# A nanobody at the helical face of a FimD/PapC N-terminal domain

The surface covered by the nanobody lay across a group of short helices, their adjoining loops and the strands beside them, and it mixed charged side chains with nonpolar patches. It belonged to a FimD/PapC N-terminal domain-containing protein from Providencia hangzhouensis, of which the sequence studied may be a single domain. Nothing here was measured: every structure and every effect on binding was a computed prediction.

Target sequence: MVGNNVTPGKYFLNLNVGDGFIRNVSIEFKQSNDKKVIACFTKEIVSLIPFNKDTQEKINLSKINDNECIHIDKYINNFSYNVDLSKLTLTLSIPQIYLNSIRLTLASENDWDDCISVL

Starting nanobody (VHH) sequence: QVQLQESGGGLVQAGSSLRLACAATGSVLLFERIGWYRQAPGKQRGMVAIIIGNWFIEYADSVKGRFTISRDNAKNTVYLQMNSLKPEDTATYYCHARDQVIQRGIEEDLNYWGQGTQVTVSS

Folding the sequences together gives this model.
């Protein structure tokens, strides 16, 4: 965990899930009760993570308030993240059992050429 | 520079279906929010259906079960399938996209609106 080296505030970071780049995001780092600095994962950010449908239902974003910080570790085991300010990256570590395969995500609408292994 | 163009509106009888399309051009990155709002004469513009991030969808209570929002990433197009239309659904329907970016060290909220497409539902 590298949040202790981050000054509280809003940052624009390149969001990665493992080695997979998602997009640049705005994310706030907040000081917690123990003076640790933690990332505030909002609905927008959580909805960018390619969670499988079971995990999406478990998190159930419809019951979470707008702008609420979501504690992802409450819903999945072995979640962690790493911030590298020299590269402006935020990298999430999420076990594959919680994620869509890239092929299932792509097969929903538009990129069948890359989906041979799923089809 | 993002441009949004709606299509698919029209005049239909109650109980009919329509499908609206919003084609986005320019930046094709995943928006923080994209979806549909509507405004009837004399009323404020209100949310109908939005996609937040990639997979989370919200609907206004008045359209749940009748309307379905979807996205075709290859065509950079968002759709609103409107079934069981009622006269109360009569409005101008607007496509809206929202994102947040940094340009030259300055945080900027980007809001893009289409020109709107009229949906009229007769009794």
């Amino acid at each position: 965990m590298v949040g202790n080296n981050v000054t509280p505030g809003k940052y624009f970071l390149n969001l990665n899930v493992g080695d997979g780049f998602i997009r640049n995001v705005s994310i706030e780092f907040k000081q917690s009760n123990d003076k640790k600095v933690i990332a505030c994962f909002t609905k927008e950010i959580v909805s960018l993570i390619p969670f499988n449908k079971d995990t999406q239902e478990k998190i159930n974003l419809s019951k979470i308030n707008d702008n609420e910080c979501i504690h992802i570790d409450k819903y999945i085991n072995n979640f962690s993240y790493n911030v590298d300010l020299s590269k402006l990256t935020l990298t999430l570590s999420i076990p594959q059992i919680y994620l869509n395969s890239i092929r299932l995500t792509l097969a929903s609408e538009n990129d069948w050429d890359d989906c041979i292994s799923v089809l | 520079q993002v441009q949004l163009q709606e299509s698919g509106g029209g005049l239909v009888q109650a109980g009919s279906s329509l499908r609206l399309a919003c084609a986005a051009t320019g930046s094709v990155l995943l928006f923080e929010r994209i979806g549909w709002y509507r405004q009837a004469p004399g009323k404020q513009r209100g949310m109908v259906a939005i996609i937040i991030g990639n997979w989370f969808i919200e609907y206004a209570d008045s359209v749940k079960g009748r309307f379905t929002i979807s996205r075709d990433n290859a065509k950079n197009t968002v759709y609103l399938q409107m079934n069981s239309l009622k006269p109360e659904d009569t409005a101008t329907y607007y496509c809206h996209a929202r994102d947040q970016v940094i340009q030259r060290g300055i945080e900027e909220d980007l809001n893009y609106w289409g020109q709107g497409t009229q949906v009229t539902v007769s009794s």

Residues were numbered sequentially along each chain, without an antibody numbering scheme. In the starting model, the binder's CDR2 lay against the helix carrying target K43, E44 and S47, CDR1 reached target R23, E44 and L48, and CDR3 met the strand residues K10, F12 and R23. Each mutant was built from and compared with the parent sequence, meaning the best design up to that point. All swaps were in the binder.

## CDR1 and CDR2 at the strand and helix

F31D replaced a CDR1 phenylalanine that only grazed target R23. Bearing this swap, the binder was predicted to bind less strongly. The aspartate packed against R23 and formed a salt bridge with it, but the binder shifted, and its L30 lost contact with target R23 and L48. The new charge pair apparently did not repay the disturbance, and the parent sequence was kept.

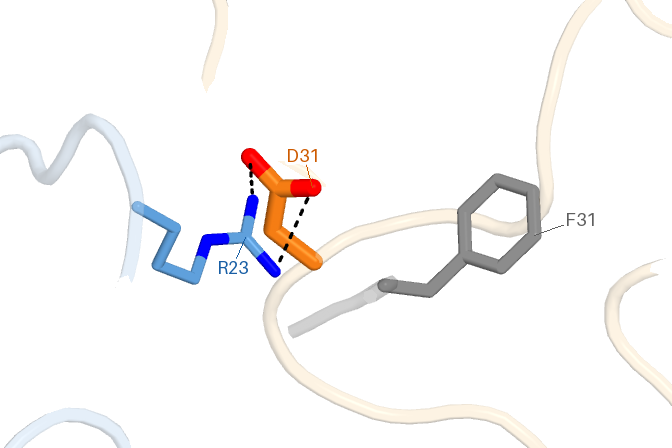
The F31D swap beside target R23, with the old side chain in gray, the new one in orange and target residues in blue. The close-ups each come from a single predicted structure, whose polar contacts are dashed; the description keeps to bonds found in a majority of the models.

The same F31D swap was then paired with W55K. In CDR2, W55 had rested against target V46, S47, Q56 and L61 and hydrogen-bonded to the backbone of S47 and I49. The model suggested that the pair left affinity far lower than before. No reliable bound arrangement emerged. A flexible, charged lysine would be a poor substitute for a broad indole ring, although its effect was not separated from that of F31D.

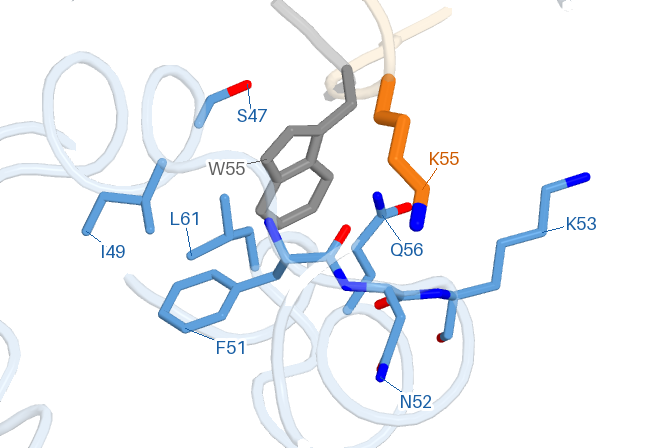
W55K, overlaid on the parent's pose, with target S47, I49, Q56 and L61.

E32L removed a CDR1 glutamate that lay at the fringe of target R23 and E44. This swap was predicted to improve binding. The leucine packed against R23, and binder N54 settled against target L48, while the salt bridge from binder E58 to target K43 was lost. Leucine plausibly suited the nonpolar stem of the arginine while removing a negative charge from the vicinity of E44. The mutant became the parent sequence.

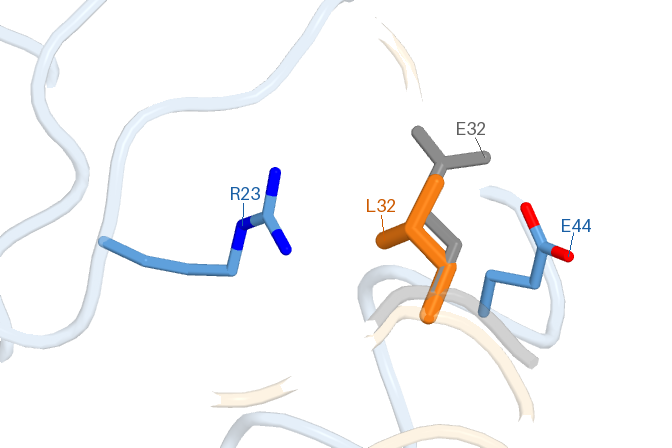
E32L with target R23 and E44.

## CDR3 on the strands

I102L altered the CDR3 residue that lay against target F12. The predicted direction of binding was upward. Leucine kept the F12 contact, binder N54 regained a hydrogen bond to target S47, and binder E107 lost its salt bridge to target K10. These contacts did not clearly explain the gain, though leucine's different branching may have fitted the ring better. The swap was carried forward.

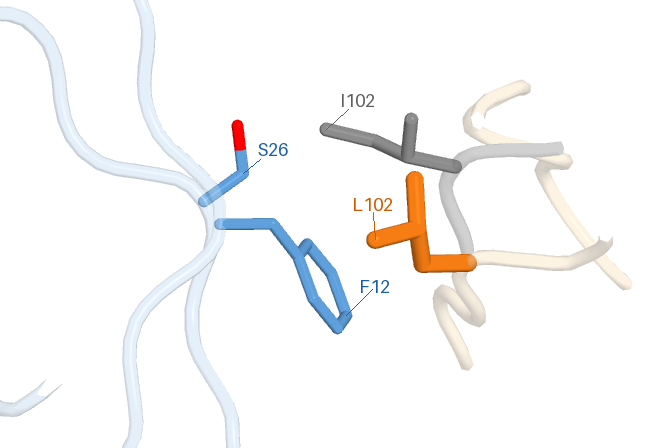
I102L with target F12 and S26.

D99S took away the aspartate that formed a salt bridge with target R23. In silico, this mutant's affinity declined relative to the parent sequence. The serine made no lasting contact with the target, and the binder moved. The charge pair seemed to help hold CDR3 in place, so D99 stayed.

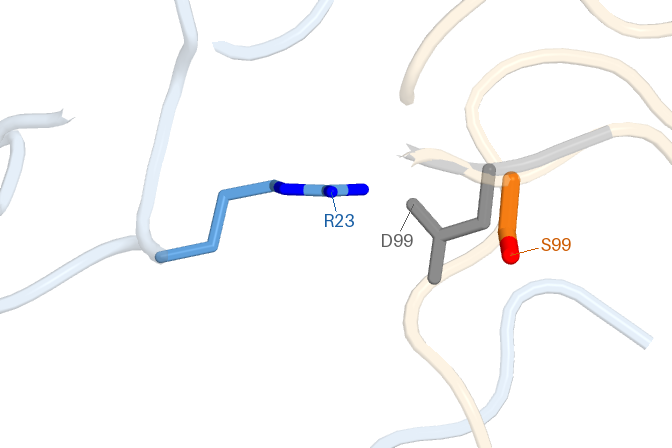
D99S with target R23.

## The helical face and its borders

F56Y added a hydroxyl to the CDR2 ring that lay against target K43, L61 and S62. With this swap, the binder was expected to bind with about the same strength. Tyrosine preserved the packing and added a hydrogen bond to the S62 backbone, while binder N54 lost one to target S47. The extra bond evidently brought no net benefit, and phenylalanine was retained.

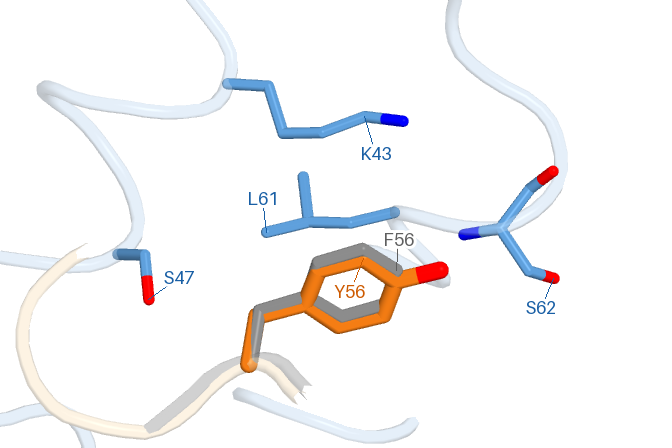
F56Y with target K43, S47, L61 and S62.

L30I changed a CDR1 residue that touched target L48 and made a backbone hydrogen bond to target R23. The model left affinity roughly where it was. Isoleucine kept the hydrogen bond but lost the L48 contact, which suggested that this packing contributed little. The parent sequence was unchanged.

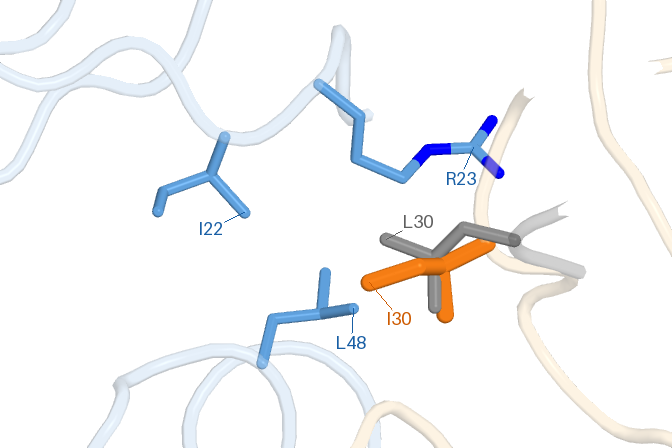
L30I with target I22, R23 and L48.

G53Y and W55I were introduced together in CDR2. G53 had lightly brushed target E44, S47 and L48, while W55 still covered V46, S47, Q56 and L61. The pair was predicted to impair binding severely. The model could not place this mutant with confidence. A tyrosine may have found no room where glycine approached the helix, and isoleucine lacked both the breadth and the hydrogen-bond donor of tryptophan, so either swap could have been responsible.

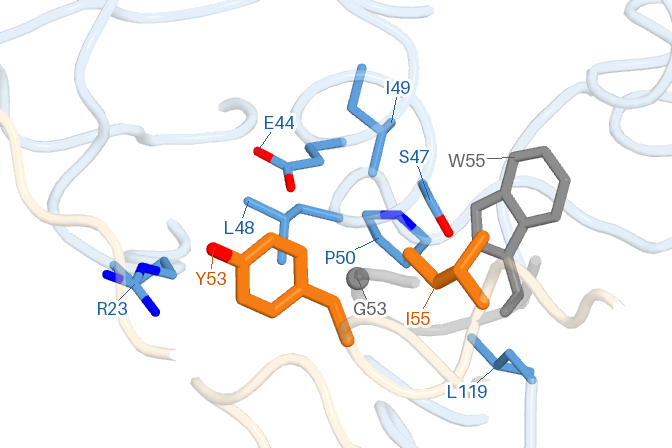
G53Y and W55I, overlaid on the parent's pose, with target E44, S47, L48 and I49.

L32F and R33Y placed adjacent aromatic rings in CDR1. L32 had leaned on target R23, and R33 had formed salt bridges with target E44 and D66. Predicted binding moved steeply downward. F32 spread across R23, E44 and L48, whereas Y33 kept only a hydrogen bond to E44, and the binder was displaced. The combined bulk may have forced a poorer fit, but neither swap could be blamed individually, and both were discarded.

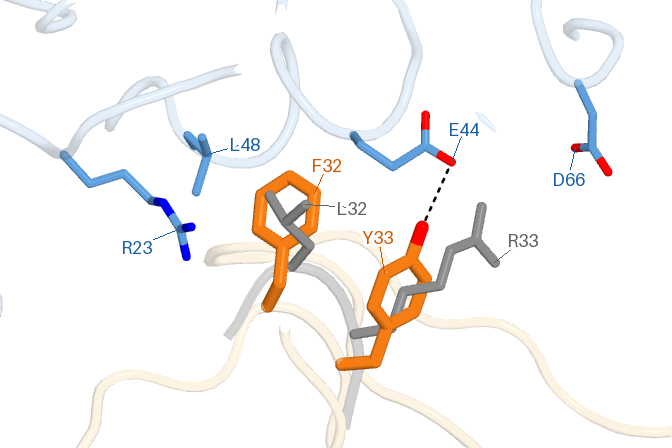
L32F and R33Y with target R23, E44, L48 and D66.

I52Y and N54L flanked the CDR2 glycine. I52 had rested on target E44, and both old residues had hydrogen-bonded through the backbone to target S47. The computed affinity of this mutant improved over that of the parent sequence. Both positions remained bonded to S47, while Y52 packed against target K43 and L54 against L48 and P50. Binder W55 also reached target F51. Fuller nonpolar coverage was a likely reason, although the credit belonged to the pair, and both swaps entered the parent sequence.

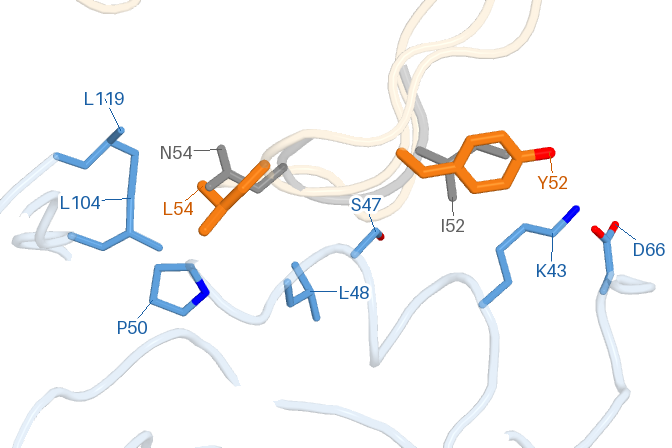
I52Y and N54L with target K43, S47, L48 and P50.

L30Y was combined with E58K. L30 had contacted target R23 and L48, while E58 by then scarcely reached target K43. Bearing these swaps, the binder was predicted to bind less strongly. Y30 kept the backbone bond to R23 but lost L48, and K58 found no stable partner. Since L30I had lost the same packing harmlessly, tyrosine's bulk or a positive charge near K43 seemed a likelier cause. Neither swap was kept.

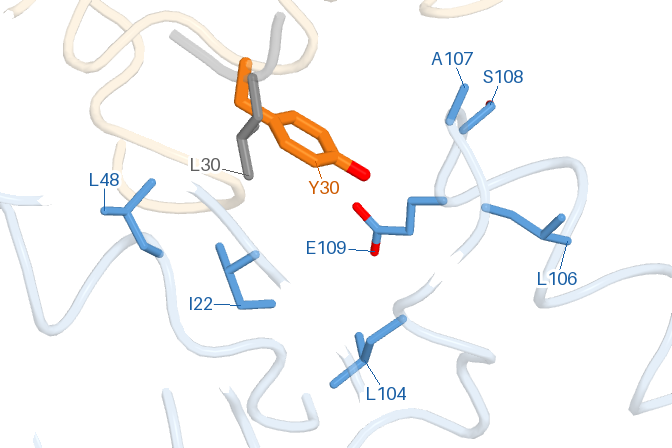
L30Y with target I22, L48 and L106.

## CDR3 around F12 and R23

V101I enlarged a residue that made only glancing contact with target F12. The model suggested that affinity stayed about where it had been. Isoleucine came no closer to real packing, so the added carbon apparently had little to do, and valine remained.

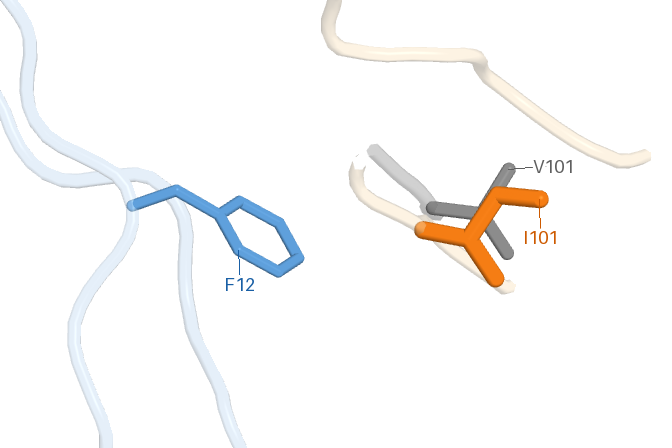
V101I with target F12.

Q100N shortened a residue whose backbone hydrogen-bonded to target R23. This swap was expected to make little difference to binding. Asparagine retained that bond and added another to R23, but such a bond may merely have replaced one to water. It was not adopted.

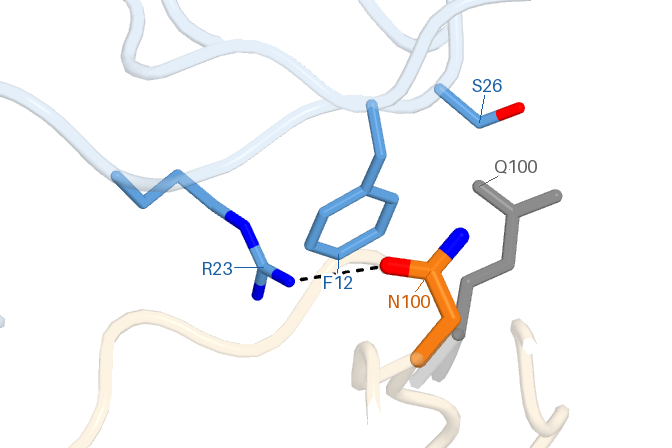
Q100N with target F12, R23 and S26.

## The CDR2 tip and surrounding contacts

W55L and D99H changed both ends of the interface. W55 had been nestled among target V46, S47, F51, Q56 and L61, and D99 had paired with target R23. The predicted direction of binding was sharply downward. L55 barely reached the target, H99 offered R23 a hydrogen bond in place of the salt bridge, and the binder shifted. Both losses probably mattered, in keeping with the earlier mutants at these positions, and the swaps were dropped.

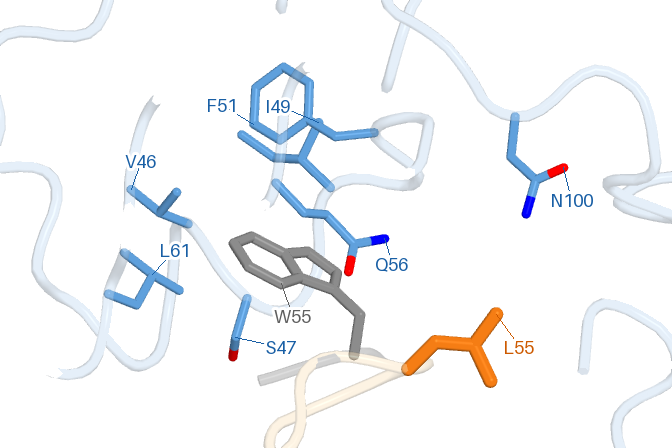
W55L with target V46, S47, F51, Q56 and L61.

F31V and L54Y replaced a residue marginal to target R23 and the leucine lying on target L48 and P50. In silico, affinity fell below that of the parent sequence. V31 remained marginal, while Y54 kept the S47 backbone bond and the L48 contact but lost P50. A flat ring may have fitted this patch less well, though the valine could also have contributed.

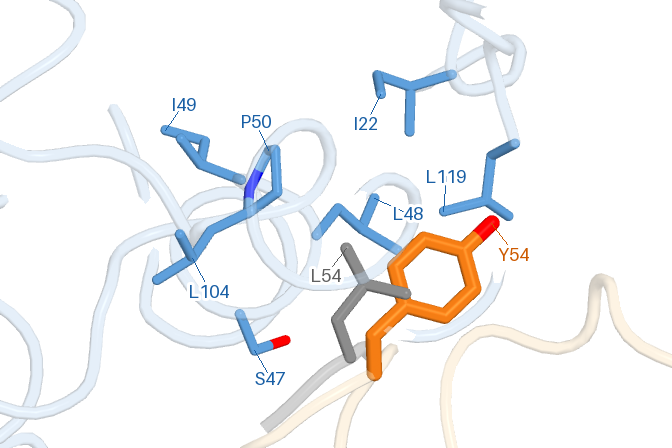
L54Y with target S47, L48 and P50.

L54G removed that same leucine side chain, and it was paired with Q100E, at the residue whose backbone bonded to target R23. With both swaps, the binder was expected to bind far less strongly. G54 kept its backbone bond to target S47 but left L48 and P50 behind. E100 gave up R23 for contacts with target F12 and S26. Lost packing and a looser CDR2 were plausible causes, but the share due to Q100E was unknown.

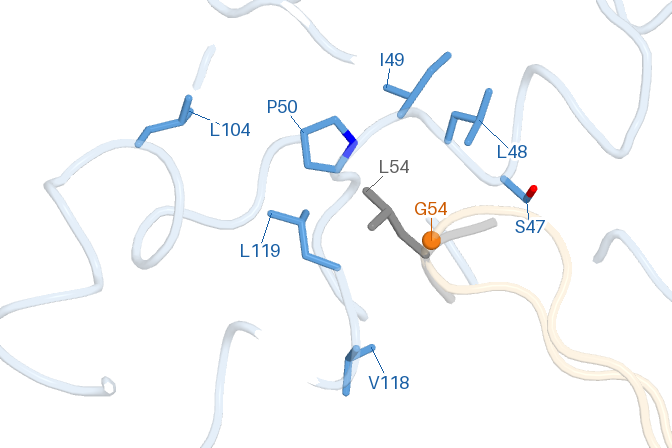
L54G with target S47, L48 and P50.

L54E exchanged the leucine over target L48 and P50 for a charged residue, with no other swap. The model put affinity lower than before. Glutamate preserved the S47 backbone bond and touched L48, but like tyrosine and glycine it missed P50. This isolated swap supported the inference that the patch preferred a well-fitted nonpolar side chain, and leucine stayed.

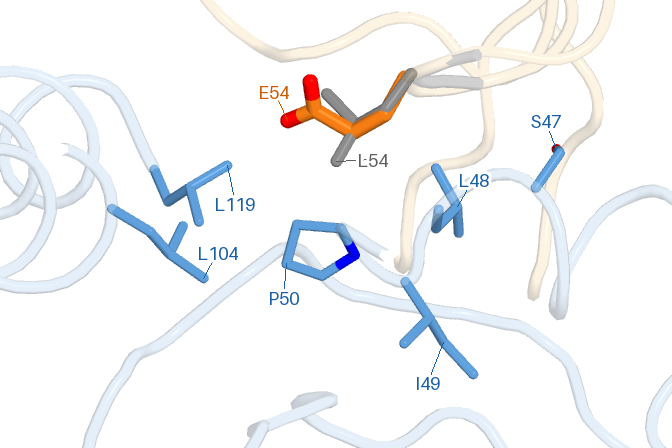
L54E with target S47, L48 and P50.

## The charged rim

R33G and E58A stripped away the arginine that bridged to target E44 and D66 and the glutamate at the edge of target K43. Together they made little difference to predicted binding. Neither new residue held a steady contact with the target. Unless the swaps offset each other, the R33 salt bridges were dispensable, which suggested that their loss alone had not caused the fall with L32F and R33Y. The parent sequence was retained.

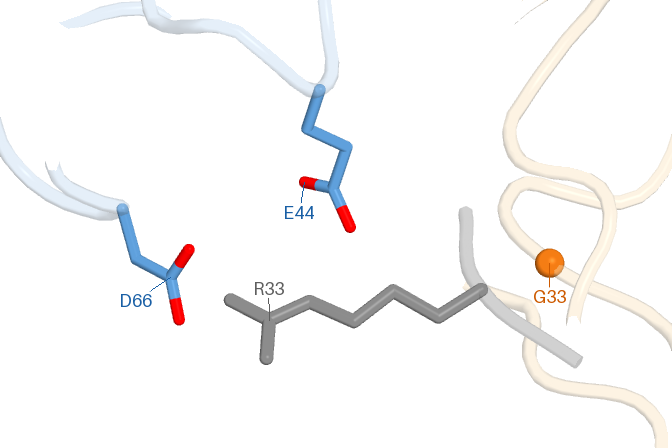
R33G with target E44 and D66.

## What the target wanted from a binder

The best design carried E32L, I102L, I52Y and N54L. It was predicted to bind far better than the starting nanobody, and its interface was modelled with confidence.

Final sequence: QVQLQESGGGLVQAGSSLRLACAATGSVLLFLRIGWYRQAPGKQRGMVAIIYGLWFIEYADSVKGRFTISRDNAKNTVYLQMNSLKPEDTATYYCHARDQVLQRGIEEDLNYWGQGTQVTVSS

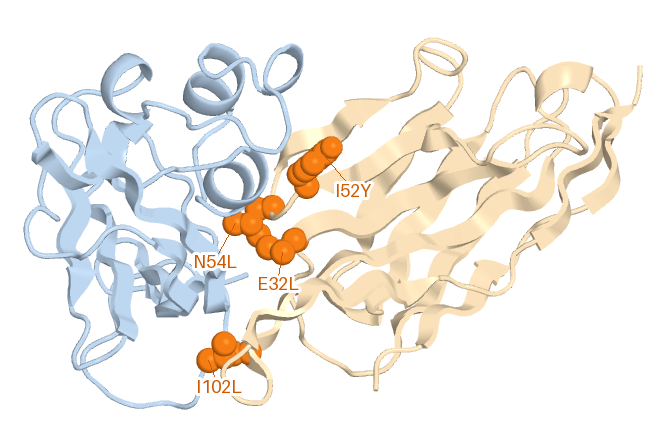
The final complex, with the target in pale blue, the binder in pale orange and the side chains changed from the start as orange spheres.

The predictions favored a closely fitted, largely nonpolar CDR2, held to target S47 by backbone hydrogen bonds. Tryptophan at binder position 55 covered target V46, F51, Q56 and L61, and every mutant lacking it fared far worse, though each carried a second swap. Position 54 was best served by leucine over target L48 and P50, accompanied by tyrosine at 52 against K43. Position 56 accepted phenylalanine or tyrosine, and glycine remained the safer choice at 53.

Outside CDR2, the predictions favored leucine at binder position 32 against target R23, aspartate at 99 to pair with that arginine, and leucine at 102 on target F12. Conservative swaps at 30, 100 and 101 were tolerated, as was the joint removal of the charges at 33 and 58. The changes to avoid were replacing W55 or D99, placing a negative charge at 31 or 54, and setting aromatic rings at both 32 and 33. Added hydrogen bonds and salt bridges did not by themselves improve predicted binding, whereas the swaps that were kept all laid a leucine or an aromatic ring against the target.